# Substitutions in a minibinder against a FeoA-like domain

The target is a FeoA-like domain-containing protein from Bacillales, a member of a family associated with ferrous iron transport.

Target sequence: MASTSCSLLRLQPGSTGSIHRIEGMNPILRRRLADLGVSEGVMIRLKGKGPFLGPITLECNGQLFAIRRKEASMIEVNVS

Starting binder, 74 residues: MFEFYKEVKGKDLYVEIEKEKEKGKTFLNFKVFAFSPKADLYKFLKSKVDVGPVKDKKEAKKVIDHMIEILVEQ

The two are predicted to dock like this:
Amino acid sequence: MASTSCSLLRLQPGSTGSIHRIEGMNPILRRRLADLGVSEGVMIRLKGKGPFLGPITLECNGQLFAIRRKEASMIEVNVS
Amino acid sequence: MFEFYKEVKGKDLYVEIEKEKEKGKTFLNFKVFAFSPKADLYKFLKSKVDVGPVKDKKEAKKVIDHMIEILVEQ
Repeated sequence: MASTSCSLLRLQPGSTGSIHRIEGMNPILRRRLADLGVSEGVMIRLKGKGPFLGPITLECNGQLFAIRRKEASMIEVNVS
Repeated sequence: MFEFYKEVKGKDLYVEIEKEKEKGKTFLNFKVFAFSPKADLYKFLKSKVDVGPVKDKKEAKKVIDHMIEILVEQ
């Protein structure tokens, strides 16, 4: 089956994708995401999108956190 | 359905609000996140569930404003 990739920011709330690529992210955040288990091939769920360009709530490996939309757009996910 | 609020008054906090319907009544669930400069992301702090019930948008807004104030103040 063919997989489709898109920005994590494009997921609908409640949707899950597997991490395909993370590009352009500052190294402090990239390292912290890796500590949370956010790496290529890992499943991540978009829990919600803050209104008025607010942050994006995510769940990965049973942990909840939120990141800015700018950084969410740098995470590409496979959605099939 | 999710509604999200961000309250920043000297505390870089983000509050997530979820409406939940149970036995015909609407309740609100709150999750509070705090920005961590060291991590450059918002870390989960606490939650408050089953706040309500609320009967309409107007009542929900009042409850949300009150709960955000309480949860932010600590």

The target's site combines a strand surface (K47, P55, T57 and L64 through I67), a helical patch (including L29 and R32) and loop residues such as N26 and R68. At the start, binder Y42 forms a backbone hydrogen bond with target A66, while binder strands 2 to 4 supply most of the contacting side chains.

All structures and outcomes here are computed, not measured. Each trial is compared with the parent sequence, the best design up to that point.

## Trial 1: E20R

With E20R, predicted affinity holds about level. Neither side chain at this strand 2 position keeps contact with the target, which probably explains why reversing the charge matters little. The parent sequence stays.

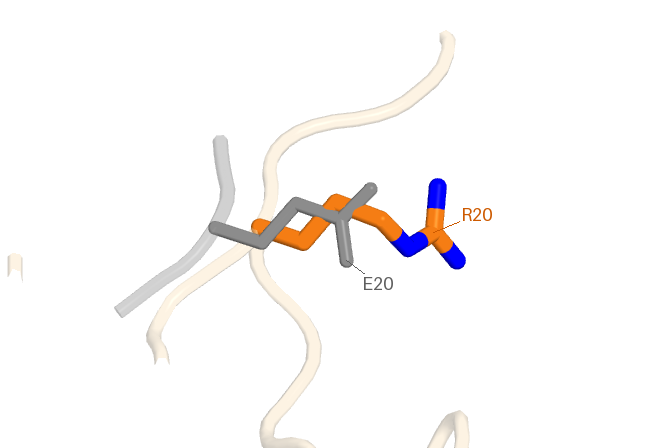
E20R, with no target residue near enough to draw; close-ups show old side chains in gray, new ones in orange and target residues in blue. Dashes in these pictures mark polar contacts in a single prediction; the text goes by what most predictions agree on, which may be fewer bonds.

## Trial 2: I17V

In the I17V variant, predicted recognition of the target roughly equals that of the parent sequence. Valine is one carbon smaller, but neither residue engages the target from this strand 2 position. I17 is retained.

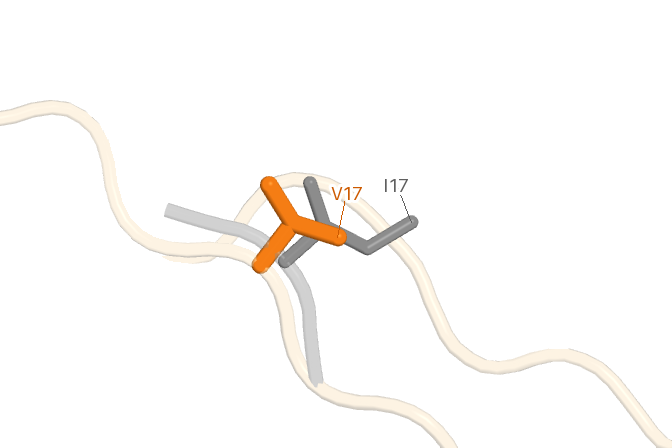
I17V, with no target residue within drawing range.

## Trial 3: K21E and K31Y

For K21E with K31Y, the predicted call is better. Position 21, on strand 2, lacks steady target contact in either form. On strand 3, K31 lies against target L64, whereas Y31 reaches both L64 and K47. Binder E16 gains a salt bridge to K47, and binder Y14 gains contact with target T57.

Replacing a positive charge near K47 with an aromatic ring plausibly helps, although the substitutions are not tested separately. Both enter the parent sequence.

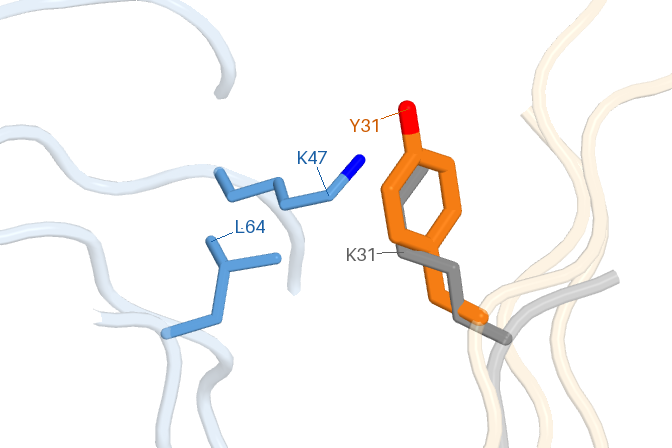
K31Y beside target K47 and L64.

## Trial 4: M1Y and F44L

As a result of M1Y and F44L, predicted affinity decreases. The terminal residue stays clear of the target. On strand 4, leucine preserves the contact with target L64, and binder F4 gains contacts along target G48 to G50. Leucine may cover L64 less well than a ring, but the contacts do not settle the cause. Neither substitution is kept.

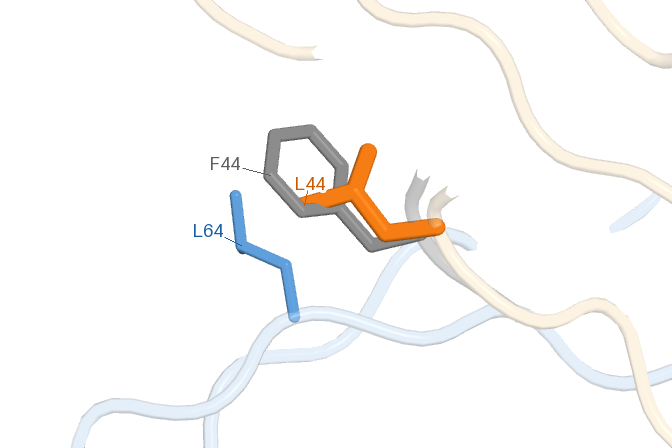
F44L beside target L64.

## Trial 5: E3N and Y14E

In the E3N and Y14E variant, predicted recognition is far poorer, and the binder cannot be placed reliably. Loop residue E3 only grazes target G48 and K49 in the parent sequence. Y14, on strand 2, rests against target G50, P55 and T57 and hydrogen-bonds to the G50 backbone. Trading that ring for a carboxylate is the likelier cause. Both substitutions are discarded.

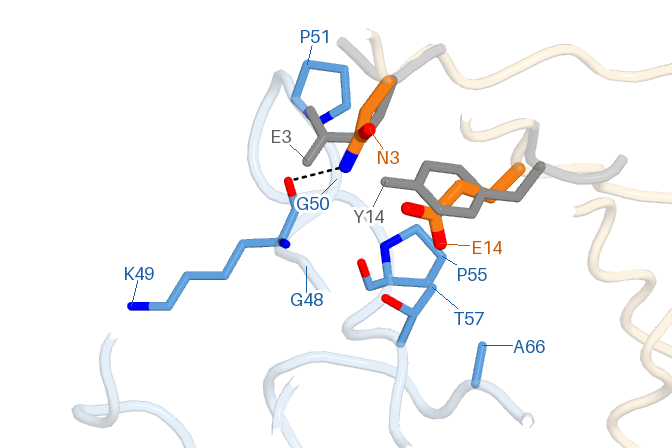
Y14E and E3N, with target G48 to P51, P55, T57 and A66.

## Trial 6: L41W

For L41W, the predicted call is far worse, with no dependable binding arrangement. L41, on strand 4, nestles against target L29 and R32. Tryptophan is also hydrophobic, but its double ring is probably too bulky for this spot. Leucine stays.

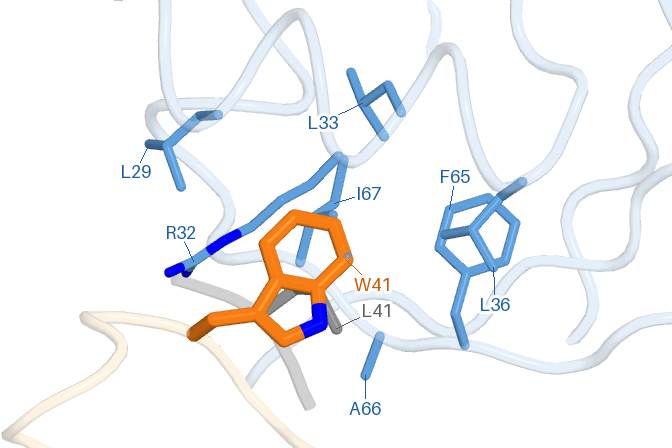
L41W among target L29, R32, L33, L36 and F65 to I67.

## Trial 7: E3D and L41I

With E3D and L41I, predicted affinity drops sharply and the binder's placement becomes uncertain. E3D shortens a side chain at the fringe of the site. L41I moves a branch closer to the backbone, which may disturb the fit against target L29 and R32. Their effects cannot be separated, and neither is kept.

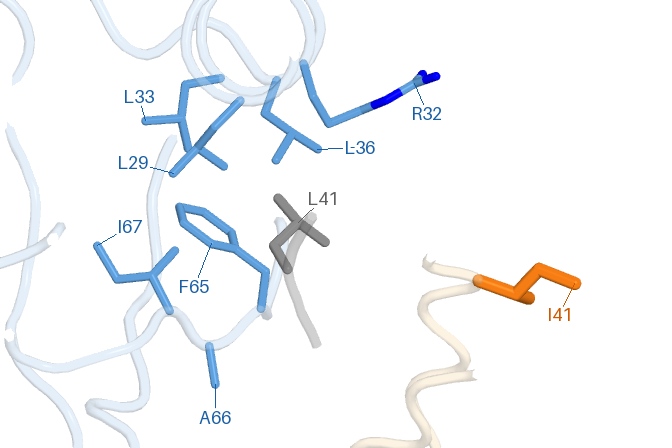
L41I laid onto the parent's pose, near target L29, R32 and F65 to I67.

## Trial 8: E16I

In the E16I variant, predicted recognition is poorer. From strand 2, E16 forms a salt bridge with target K47 and a hydrogen bond with T57. Isoleucine can form neither and touches G48 instead. Binder Y5 and Y14 make new interactions with target P55, but Y14 loses T57. The position appears to need its polar partners, and E16 remains.

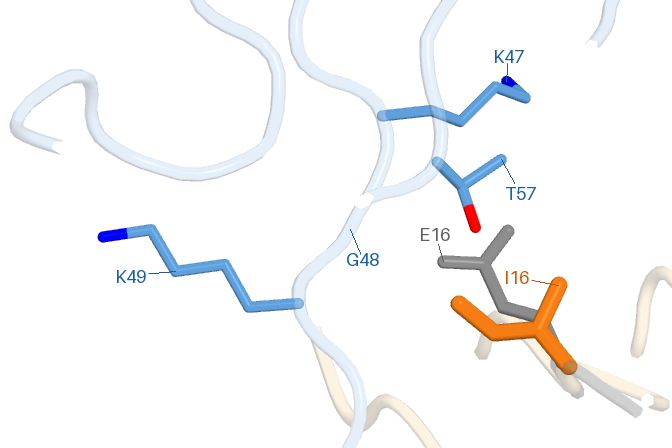
E16I near target K47, G48, K49 and T57.

## Trial 9: F33M and F35W

For F33M with F35W, both on strand 3, the predicted call is far worse. F33 spans target T57, L64 and F65, while methionine meets only P55. W35 leans on target R68, which F35 merely brushes. The binder shifts, and its Y14 and E16 lose contacts even as F2 and Y42 gain others. Loss of the central ring may be responsible, though the larger tryptophan could also displace the binder. Both phenylalanines stay.

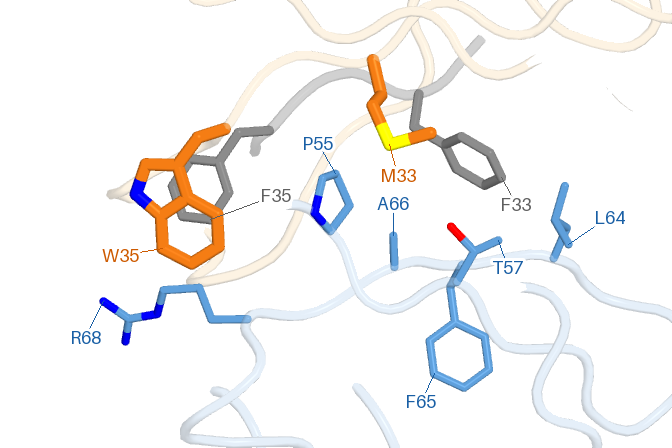
F33M and F35W, with target P55, T57, L64 to A66 and R68.

## Trial 10: L41I and F44A

As a result of L41I and F44A, predicted affinity falls steeply, and no trustworthy complex emerges. One substitution reshapes the side chain facing target L29 and R32; the other removes the ring covering target L64. Weakening both strand 4 contacts at once could explain the result. The parent sequence is unchanged.

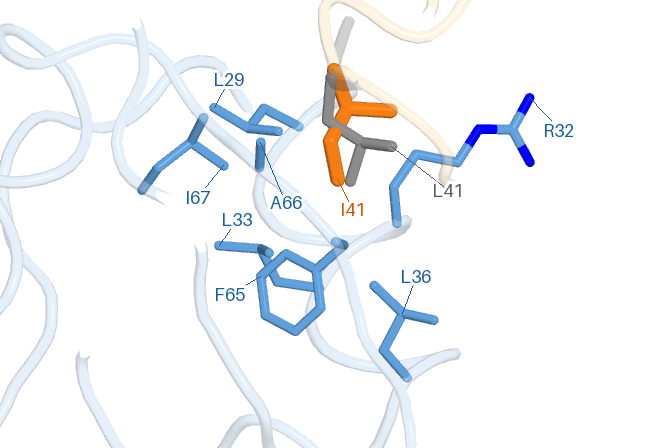
L41I near target L29, R32, L33, L36 and I67.

## Trial 11: A39R

In the A39R variant, predicted recognition is far poorer. The small loop alanine sits against target R32, so arginine brings two positive charges together. Binder L41 loses contact with R32, and binder E16 loses its close fit against target K47. Repulsion and added bulk are both plausible causes. A39 is retained.

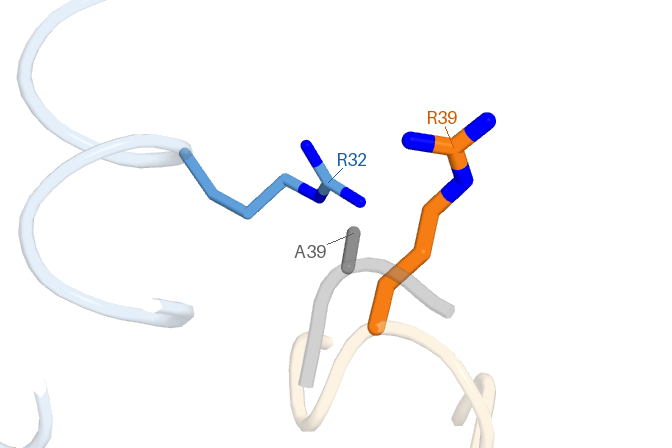
A39R beside target R32.

## Trial 12: D65E

For D65E, the predicted call is better. This residue lies in the binder's helix and has no steady target contact before or after, so the contacts offer no explanation. Glutamate generally suits helices better than aspartate, making an indirect effect possible. D65E joins the parent sequence.

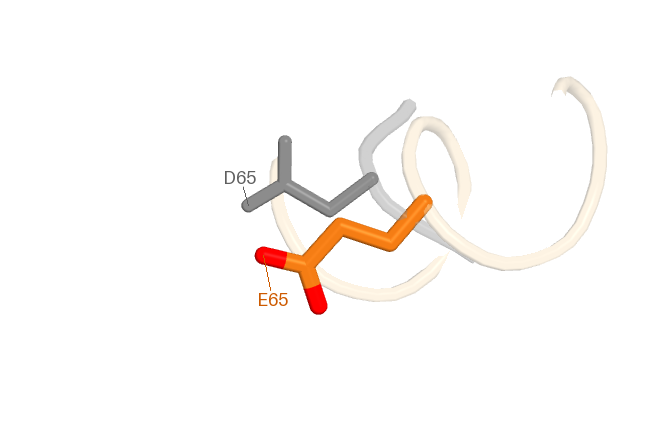
D65E, with no target residue close enough to show.

## Trial 13: Y14G and F44Y

With Y14G and F44Y, predicted affinity decreases greatly and the binding geometry becomes unreliable. Glycine removes the ring lying on target P55 and T57, while Y44 adds a hydroxyl near target L64. The resemblance to trial 5 points toward position 14, but neither trial isolates it. Both substitutions are dropped.

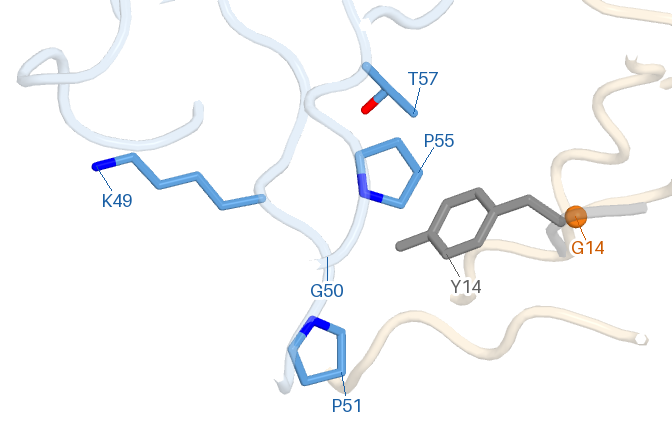
Y14G laid onto the parent's pose, near target K49 to P51, P55 and T57.

## Trial 14: Y14F and K43E

In the Y14F and K43E variant, predicted recognition improves over the parent sequence. F14 keeps the contacts with target P55 and T57 and adds A66, suggesting that the ring matters more than the hydroxyl. On strand 4, K43 has no steady partner, but E43 forms a salt bridge with target R32. Binder L41 also gains target I67. Either substitution could contribute, and both are carried forward.

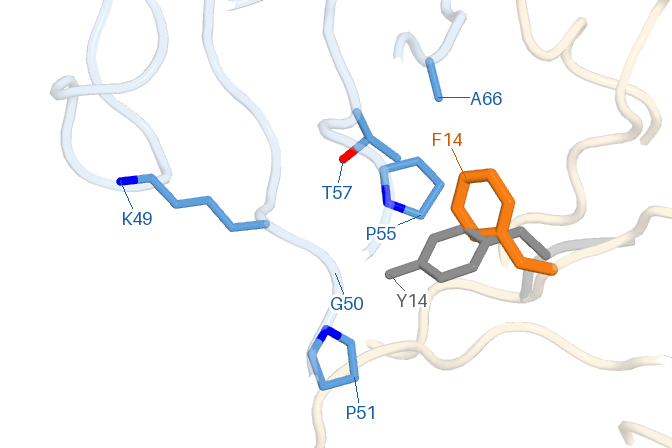
Y14F near target P55, T57 and A66.

## Trial 15: E16Q and L41I

For E16Q with L41I, the predicted call is worse. Glutamine preserves the hydrogen bond to target T57 but loses the K47 salt bridge, and binder F14 loses T57. I41 keeps target L29, R32 and I67 and adds F65, so isoleucine can be accommodated in this model. The missing charge, as in E16I, is a plausible cause, though L41I may share the cost. Neither is kept.

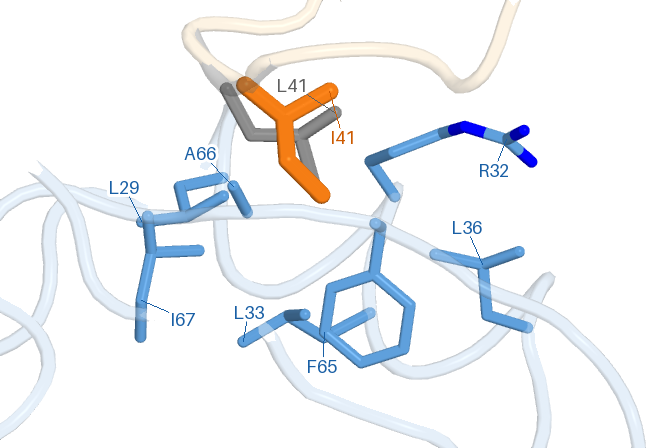
L41I among target L29, R32, F65 and I67.

## Trial 16: Y5F

As a result of Y5F, predicted affinity decreases. Y5, on strand 1, only skims target P51, whereas phenylalanine contacts G48 through P51 and T57. These added contacts do not explain the decline. Y5 stays.

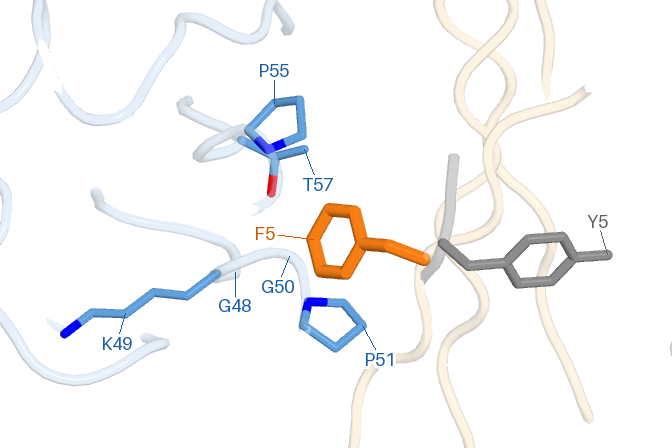
Y5F near target G48 to P51, P55 and T57.

## The resulting design

The best design comes from trial 14 and carries Y14F, K21E, K31Y, K43E and D65E. It is predicted to bind far better than the start, with a confidently modelled interface.

Final sequence: MFEFYKEVKGKDLFVEIEKEEEKGKTFLNFYVFAFSPKADLYEFLKSKVDVGPVKDKKEAKKVIEHMIEILVEQ

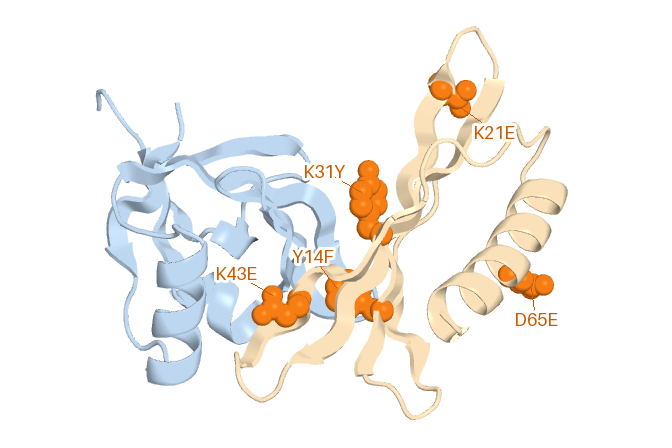
The final complex, with the target in pale blue, the binder in pale orange and side chains that differ from the start as orange spheres.

## What this target wants from a binder

The predictions favor aromatic side chains over the target's strands: binder F14 on P55, T57 and A66, Y31 on K47 and L64, F33 on T57, L64 and F65, and F44 on L64. Binder Y42, never varied, maintains the backbone hydrogen bond to target A66. Against the target's helical patch, they favor leucine at binder position 41 and a small residue at 39.

Around this core, the preferred design pairs acidic side chains with the target's basic ones: binder E16 and E18 with K47, E43 with R32, and D40 with R68. The support is clearest for E16, since E18 and D40 are untested and E43 arrives with another substitution.

The predictions argue against arginine at 39, tryptophan at 41 and loss of the charge at 16. Less directly, they discourage isoleucine at 41 and removal of the rings at 14, 33 or 44. Extra contacts along target G48 to P51 do not by themselves signal stronger predicted binding.